Interviewer: The target is a non-specific protein-tyrosine kinase from the Terrabacteria group.

Target sequence: MAKSSLITLNDPRSSASEAYRSLRTNLVFSSLENTLHTVLVTSPAPGEGKSTALANLAVTMAQSGKRTLIVDTDLRRPTQHEIWGIPQEPGLTNMIVGDVTNPPIIATEVESLSVLPTGARPPNPADLLGSARMAGLIETIKAQADFVLFDAPPIIAVTDAALLAAHLDGVLLVLRAGSTRREHAAQAKEQLDRLNIRIIGSVLLNAQVEAGMGSYYTESGQ

Starting binder: MDQLIIFVIPDDPDDDDAATIVLRRDDDGRMRVYRVDRDGVQTEVELRDDDLGLLPIIYDDDDDR

Folding the sequences together gives this model.
């Protein structure tokens, strides 16, 4: 079910799957002084494909032999439980409010890959994500895996993503050609810069490689 | 860090046009764009697609000249 909808599982030899593996490798190298441990994945606006891109990246990280955890922090429009075919509750909100004794992390069908779903939708998502309790729980969550990917709500709509990003190693910004407005991309960049939060990489979905980029597919001499 | 790495992924599974793009500022301060092949070789390219025009925005490149 979930694995058949993810390109990295459905067609692991595709160029898209190779691009996600390259993304994994380059994210690690771009974190020059420290091992990359936590990444916040967001987009400028809703509907840009960030949750699926995150899931595909996570598959490639787990397949490299590292324990990988997806944390769904998009409390407003949670999707990871749908992608992986798992229950939404219990999850992150249960940890924040103290309803559980152990992190309610669910193993997926992909070895070394697990998911912490959102839990029940709270009336006050930003207040929960910005709370001192959440800040303390981030250390507990980080200890669960070698790579932790946080699925965050869009950056320009709410403060949730920025509140989380301040505690994490970097931001992966997902864009969609034909959908992401240039104004929204600029606003997202400005907000992250204002908080001194670095974009460590980006994914541009639904784009065509131009014919003038033939050197990529042609290894001929000059 | 003067480098931004972008992964271009088509929605069509039959489209073999996925690419890795690196934006980097060279020694004279100009933004340069490279495509990375499967061997890791970087070849300078030009951005000619309006869809790719989002990339300079997130790199904070001001092409106002």
């Amino acid at each position: 079910m979930a694995k058949s909808s993810l390109i990295t599982l459905n067609d692991p030899r595709s160029s898209a799957s190779e691009a996600y593996r390259s993304l994994r490798t380059n994210l690690v190298f771009s974190s020059l002084e420290n091992t990359l441990h936590t990444v916040l994945v967001t987009s400028p606006a809703p509907g840009e494909g960030k949750s699926t891109a995150l899931a595909n990246l996570a598959v490639t990280m787990a397949q490299s032999g590292k324990r990988t955890l997806i944390v769904d922090t998009d409390l407003r429009r949670p999707t990871q439980h749908e992608i992986w075919g798992i229950p939404q509750e219990p999850g992150l909100t249960n940890m924040i409010v103290g309803d559980v004794t152990n992190p309610p992390i669910i193993a997926t069908e992909v070895e070394s890959l697990s998911v912490l779903p959102t839990g029940a939708r709270p009336p006050n998502p930003a207040d929960l994500l910005g709370s001192a309790r959440m800040a303390g729980l981030i250390e507990t969550i980080k200890a669960q895996a070698d790579f932790v990917l946080f699925d965050a709500p869009p950056i320009i709509a709410v403060t949730d993503a920025a509140l989380l990003a301040a505690h994490l190693d970097g931001v992966l910004l997902v864009l969609r050609a034909g959908s992401t407005r240039r104004e929204h991309a600029a606003q997202a960049k400005e907000q992250l810069d204002r908080l001194n939060i670095r974009i460590i990489g980006s994914v541009l979905l639904n784009a065509q490689v131009e014919a003038g980029m033939g050197s990529y597919y042609t290894e001929s001499g000059q | 860090m003067d480098q931004l790495i972008i992964f271009v992924i088509p929605d069509d599974p039959d489209d073999d046009d996925a690419a890795t793009i690196v934006l980097r500022r060279d020694d004279d301060g100009r933004m340069r764009v490279y495509r990375v092949d499967r061997d890791g070789v970087q070849t300078e390219v030009e951005l000619r697609d309006d869809d790719l025009g989002l990339l300079p925005i997130i790199y904070d490149d001001d092409d106002d000249r």

Designer: All structures and outcomes here come from computational prediction, and real binding may differ.

Interviewer: True or false: in the first trial, L54E would outperform the starting binder.

Designer: False, it is predicted to underperform. L54, in the binder's helix, rests against target L175, T180 and R182. With glutamate, the binder has no reliable placement. A partly buried charge probably costs more than the nearby arginine can repay.

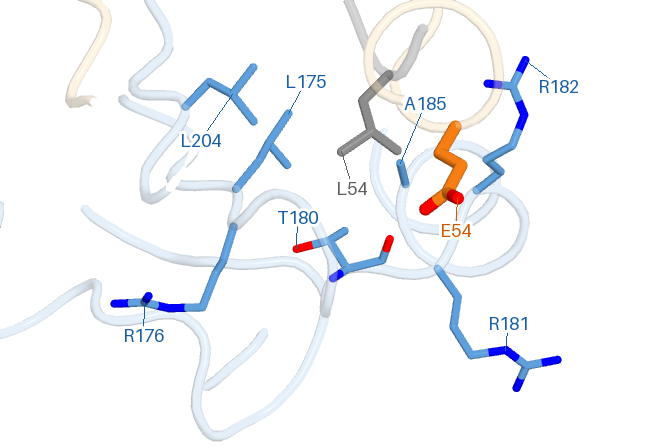
L54E laid onto the earlier pose near target L175, T180 and R182, with the old side chain gray, the new one orange and target residues blue. These views use one predicted model apiece and draw its polar contacts as dashes; the description keeps to bonds found in a majority of the models.

Interviewer: Is R38F worth synthesizing, going by predicted affinity?

Designer: No, it is predicted to bind worse. The binder's loop residue R38 forms a salt bridge with target E18. Phenylalanine cannot pair with that charge, which may explain why the pose becomes uncertain.

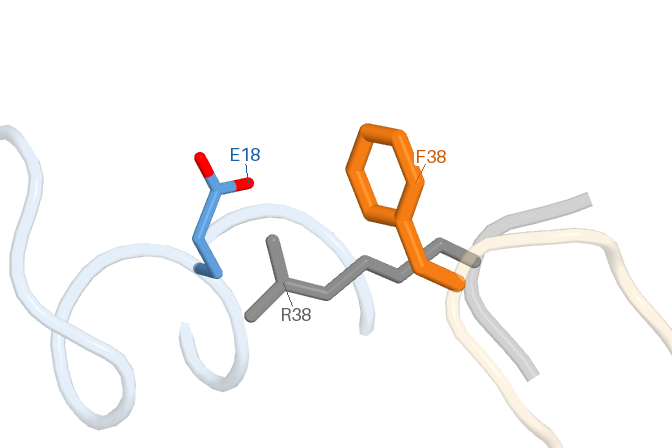
R38F beside target E18.

Interviewer: Are D15K, R35F, R48F and I57W together expected to weaken binding?

Designer: Yes, weaker binding is predicted, with no dependable pose. Binder D15 only grazes the target, but R35 contacts target M213, R48 pairs with E210, and I57 lies against R182, A185 and A186. Lost charge pairing or an oversized tryptophan could be responsible.

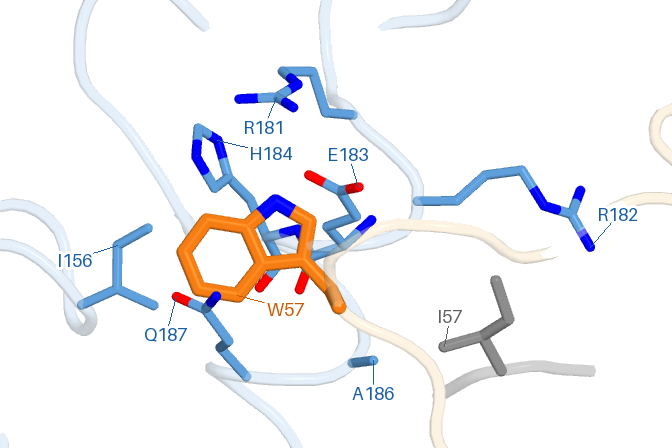
I57W laid onto the earlier pose near target R182, E183 and A186.

Interviewer: True or false: D15L with D17G would beat the parent sequence, still the starting binder.

Designer: False, the prediction is worse and the placement unclear. Binder D15 is peripheral, while D17, in the second strand, leans on target V209. Glycine removes that side chain and may loosen the strand, though the changes are not tested separately.

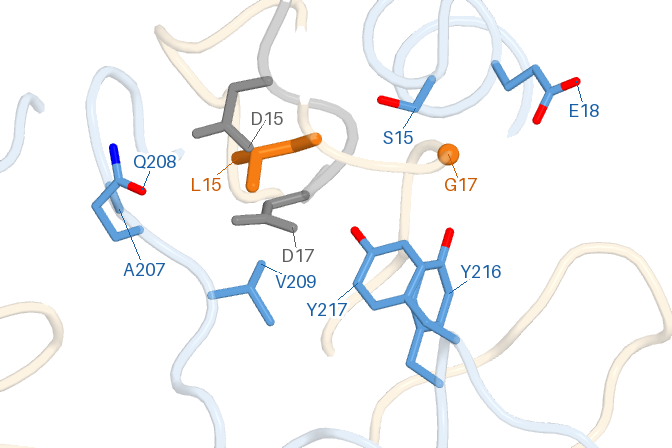
D17G and D15L laid onto the earlier pose near target S15, Q208 and V209.

Interviewer: Is a variant with D15A, D16E, A19G and R35N worth making?

Designer: No, it is expected to bind less well, and no clear complex emerges. Of these binder residues, only R35 makes a firm contact, with target M213. Asparagine may be too short to keep it, or glycine may weaken the second strand.

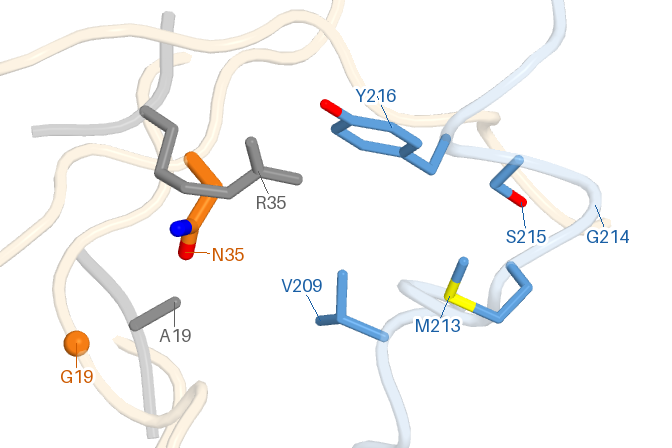
R35N and A19G near target V209 and M213.

Interviewer: Is I21Y expected to bind less well?

Designer: Yes, weaker binding is expected. Binder I21, in the second strand, just brushes target M213, so its contacts do little to explain why tyrosine leaves the pose unresolved.

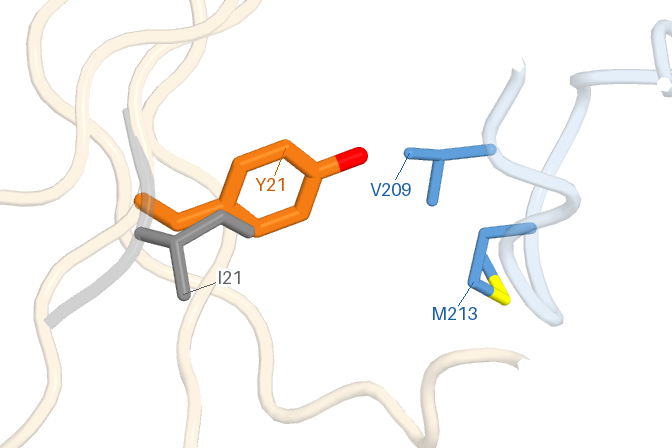
I21Y near target V209 and M213.

Interviewer: True or false: I5G with D16V would outperform the parent sequence.

Designer: False, it is predicted to do worse, without a settled pose. Binder I5, in the first strand, touches target N26 and makes backbone hydrogen bonds with S202, whereas D16 only skims S15. Flexible glycine plausibly undermines the strand pairing, but valine may contribute.

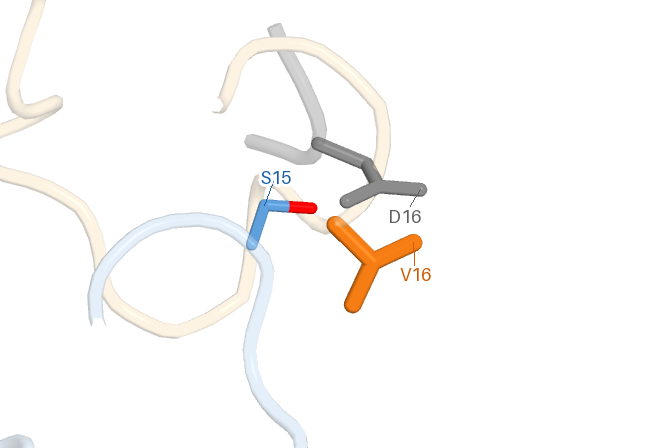
D16V beside target S15.

Interviewer: Is P10M with D51G worth synthesizing?

Designer: No, its computed binding is worse, and its placement is doubtful. Binder P10, ending the first strand, lightly touches target N206, and helical D51 sits against A177. Losing proline and gaining glycine could each make the backbone too flexible.

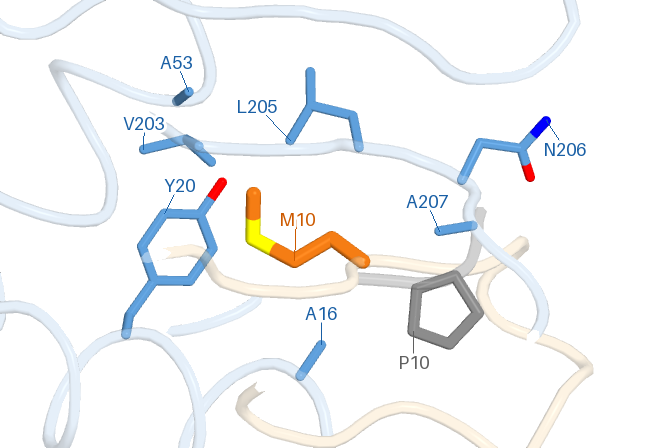
P10M near target L205, N206 and A207.

Interviewer: Is weaker binding expected from V36M?

Designer: Yes, weaker binding is predicted, with no trustworthy pose. Binder V36 has no lasting target contact, so the interface offers no explanation. Perhaps the third strand prefers a branched side chain.

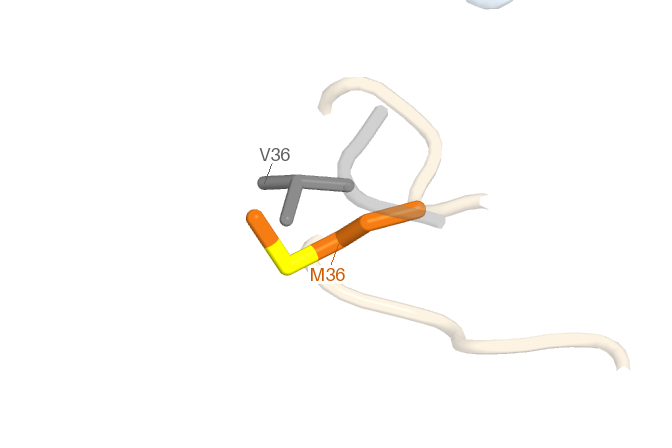
V36M, with no target residue close enough to draw.

Interviewer: True or false: D16M would outperform the parent sequence.

Designer: False, the two are predicted to tie. Aspartate and methionine both only graze target S15 from this binder loop, so the charge seems dispensable here.

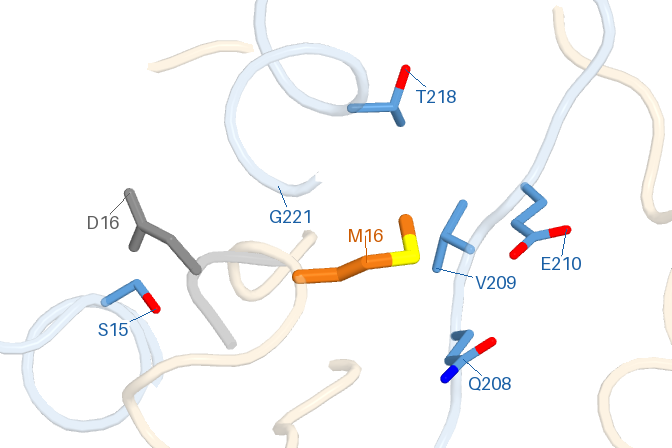
D16M near target S15 and Q208.

Interviewer: Is I58K worth making?

Designer: Probably not, as predicted binding looks unchanged. In the binder's helix, I58 nestles against target L173 and L175. Lysine holds no steady contact and the binder adopts a different pose, so the tie does not show that those leucines accept a charge.

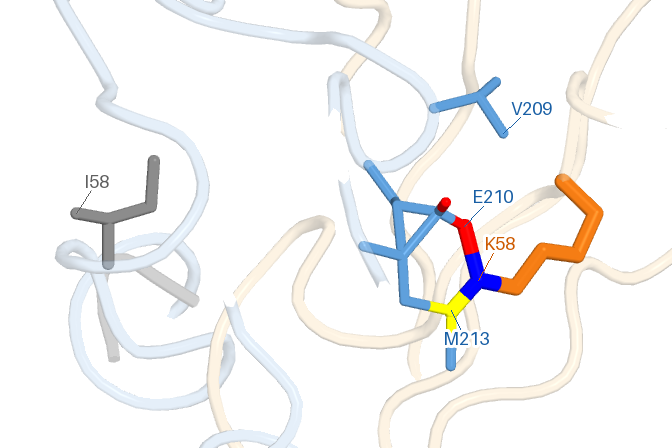
I58K, with the old binder laid onto the new pose, near target V209, E210 and M213.

Interviewer: Is L52F expected to bind less well?

Designer: No, far better binding is predicted. Leucine at this binder helix position scarcely reaches target L204 and M213. Phenylalanine fits against both, plus A207, Q208 and G212, so the ring apparently fills an underused space. Binder E46 gains backbone pairing with target G214 and binder I9 reaches L205, while binder L55 loses L204. This becomes the parent sequence.

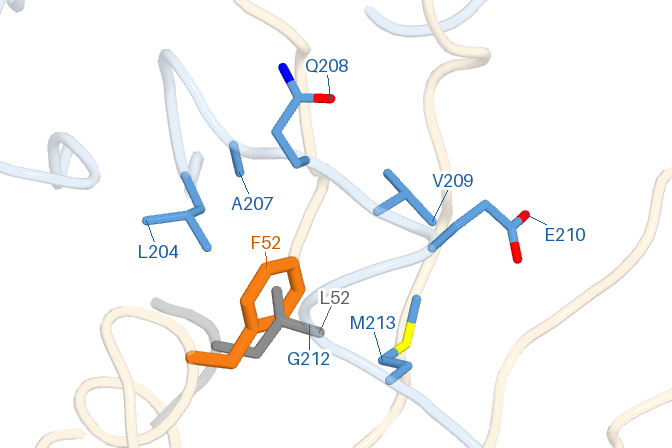
L52F among target L204, A207, Q208, G212 and M213.

Interviewer: True or false: I9F, A18S, L47F and R48F together would beat the new parent sequence.

Designer: False, they are predicted to do far worse, with no reliable pose. Binder I9 is tucked among target A16, Y20, V203 and L205, where a ring may not fit. But binder A18 also contacts target S15, and R48 now hydrogen-bonds to the A211 and G212 backbone, with L47 close by, so the cause remains open.

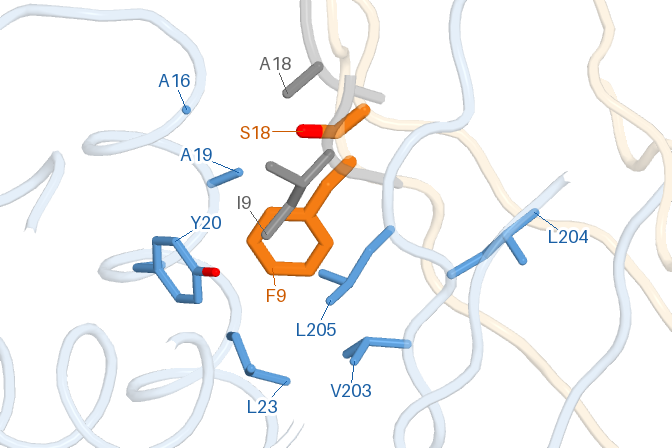
I9F and A18S near target A16, A19, Y20 and V203.

Interviewer: Is a variant with V45A, L47M, L54Y and R65D worth synthesizing?

Designer: No, it is predicted to bind far worse, and the complex is poorly defined. Binder L47 and R65 make only glancing contacts. Alanine shortens binder V45, which touches target M213, and tyrosine may crowd L175, T180 and R182. Like L54E, this hints that leucine suits position 54.

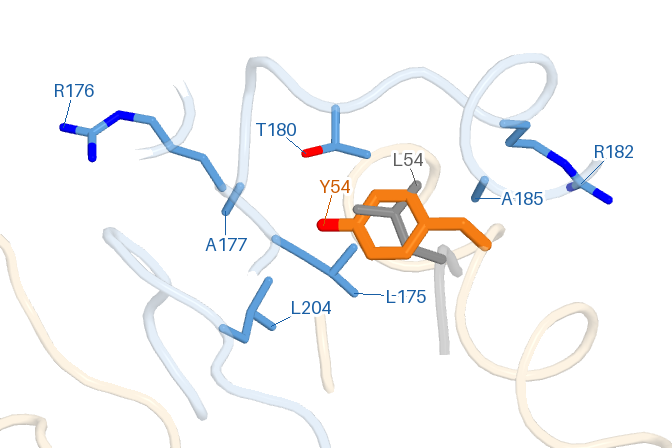
L54Y near target L175, T180 and R182.

Interviewer: Is weaker binding expected from F7W, P10N, D11E and R48D?

Designer: No, better binding is expected. Binder W7 keeps phenylalanine's contacts with target S22, L23 and N26, preserves the strand pairing, and adds a hydrogen bond to S22. Binder E11 trades a salt bridge with target R176 for contact with target I7 and a hydrogen bond to Y20. Binder N10 touches only lightly, and D48 keeps backbone pairing with target G212 while losing the bond to A211. The new hydrogen bonds may help, but no change is isolated. All four carry forward.

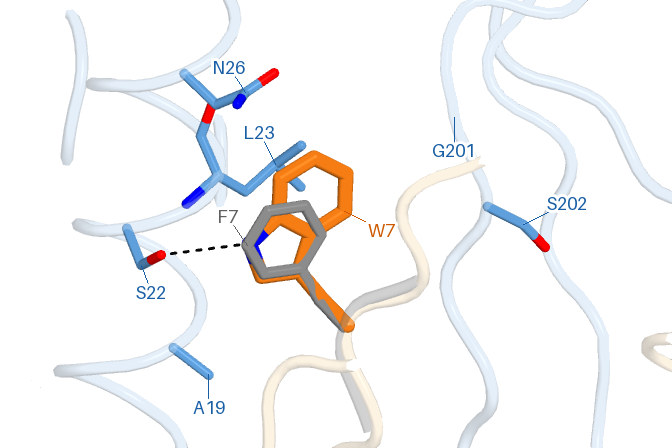
F7W beside target S22, L23 and N26.

Interviewer: True or false: D16N with I58L would outperform this parent sequence.

Designer: True, it is predicted to do better. Binder D16 by now hydrogen-bonds to the backbone of target S15 and A16, and asparagine keeps those bonds with less packing. Binder L58 covers target L173 and L175 as isoleucine does. Elsewhere, binder N10 settles against target A207 and V45 against M213, while D49 loses a bond to R182. The contacts do not clearly explain the gain, and both changes are kept.

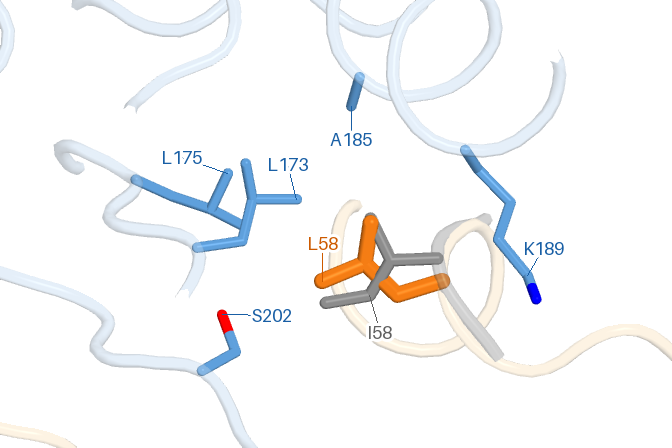
I58L beside target L173 and L175.

Interviewer: Is a variant with D15N, R38E, V45A and F52W worth making?

Designer: No, its modelled binding is far worse. Binder positions 15, 38 and 45 lose, respectively, a hydrogen bond to target Q208, the salt bridge with E18 and contact with M213. Binder W52 merely skims target Q208 and V209, giving up phenylalanine's snug fit. Charge repulsion and excess bulk are both plausible causes.

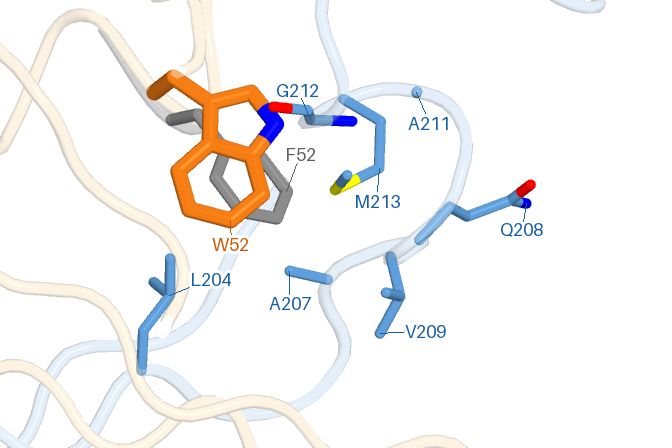
F52W near target L204, Q208, V209 and M213.

Interviewer: Which design comes out best?

Designer: The one carrying F7W, P10N, D11E, D16N, R48D, L52F and I58L. It is predicted to bind far better than the start, with a confidently modelled interface.

Final binder: MDQLIIWVINEDPDDNDAATIVLRRDDDGRMRVYRVDRDGVQTEVELDDDDFGLLPILYDDDDDR

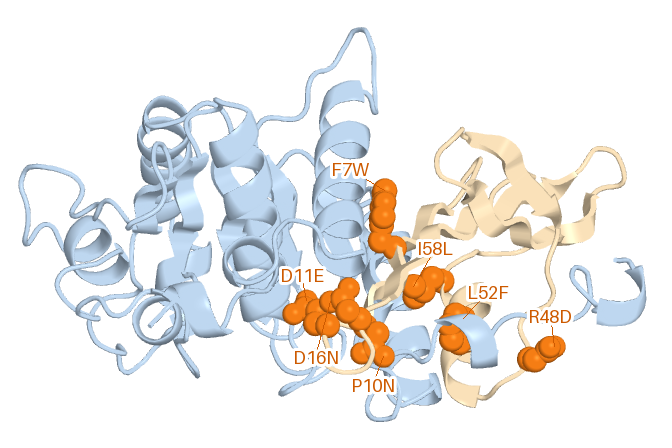
The whole final complex, with the target pale blue, the binder pale orange and side chains that differ from the start as orange spheres.

Interviewer: What does this target want from a binder?

Designer: The predictions favor a first strand whose backbone pairs with target S202, L204 and N206, carrying an aromatic at binder position 7 and isoleucine at 9. In the binder's helix, the clearest gain is phenylalanine at 52, between target L204 and M213, supported by aliphatic side chains at 54, 55, 57 and 58.

Around that core, they favor arginine at binder position 38 facing target E18, hydrogen-bonding side chains at 11 and 16, and backbone pairing from 46 and 48 to target G214 and G212. They disfavor glutamate at binder position 54, losing the arginine at 38, and I21Y or V36M. On weaker evidence from grouped changes, they also disfavor new glycines in the strands and larger rings at 9, 52, 54 and 57.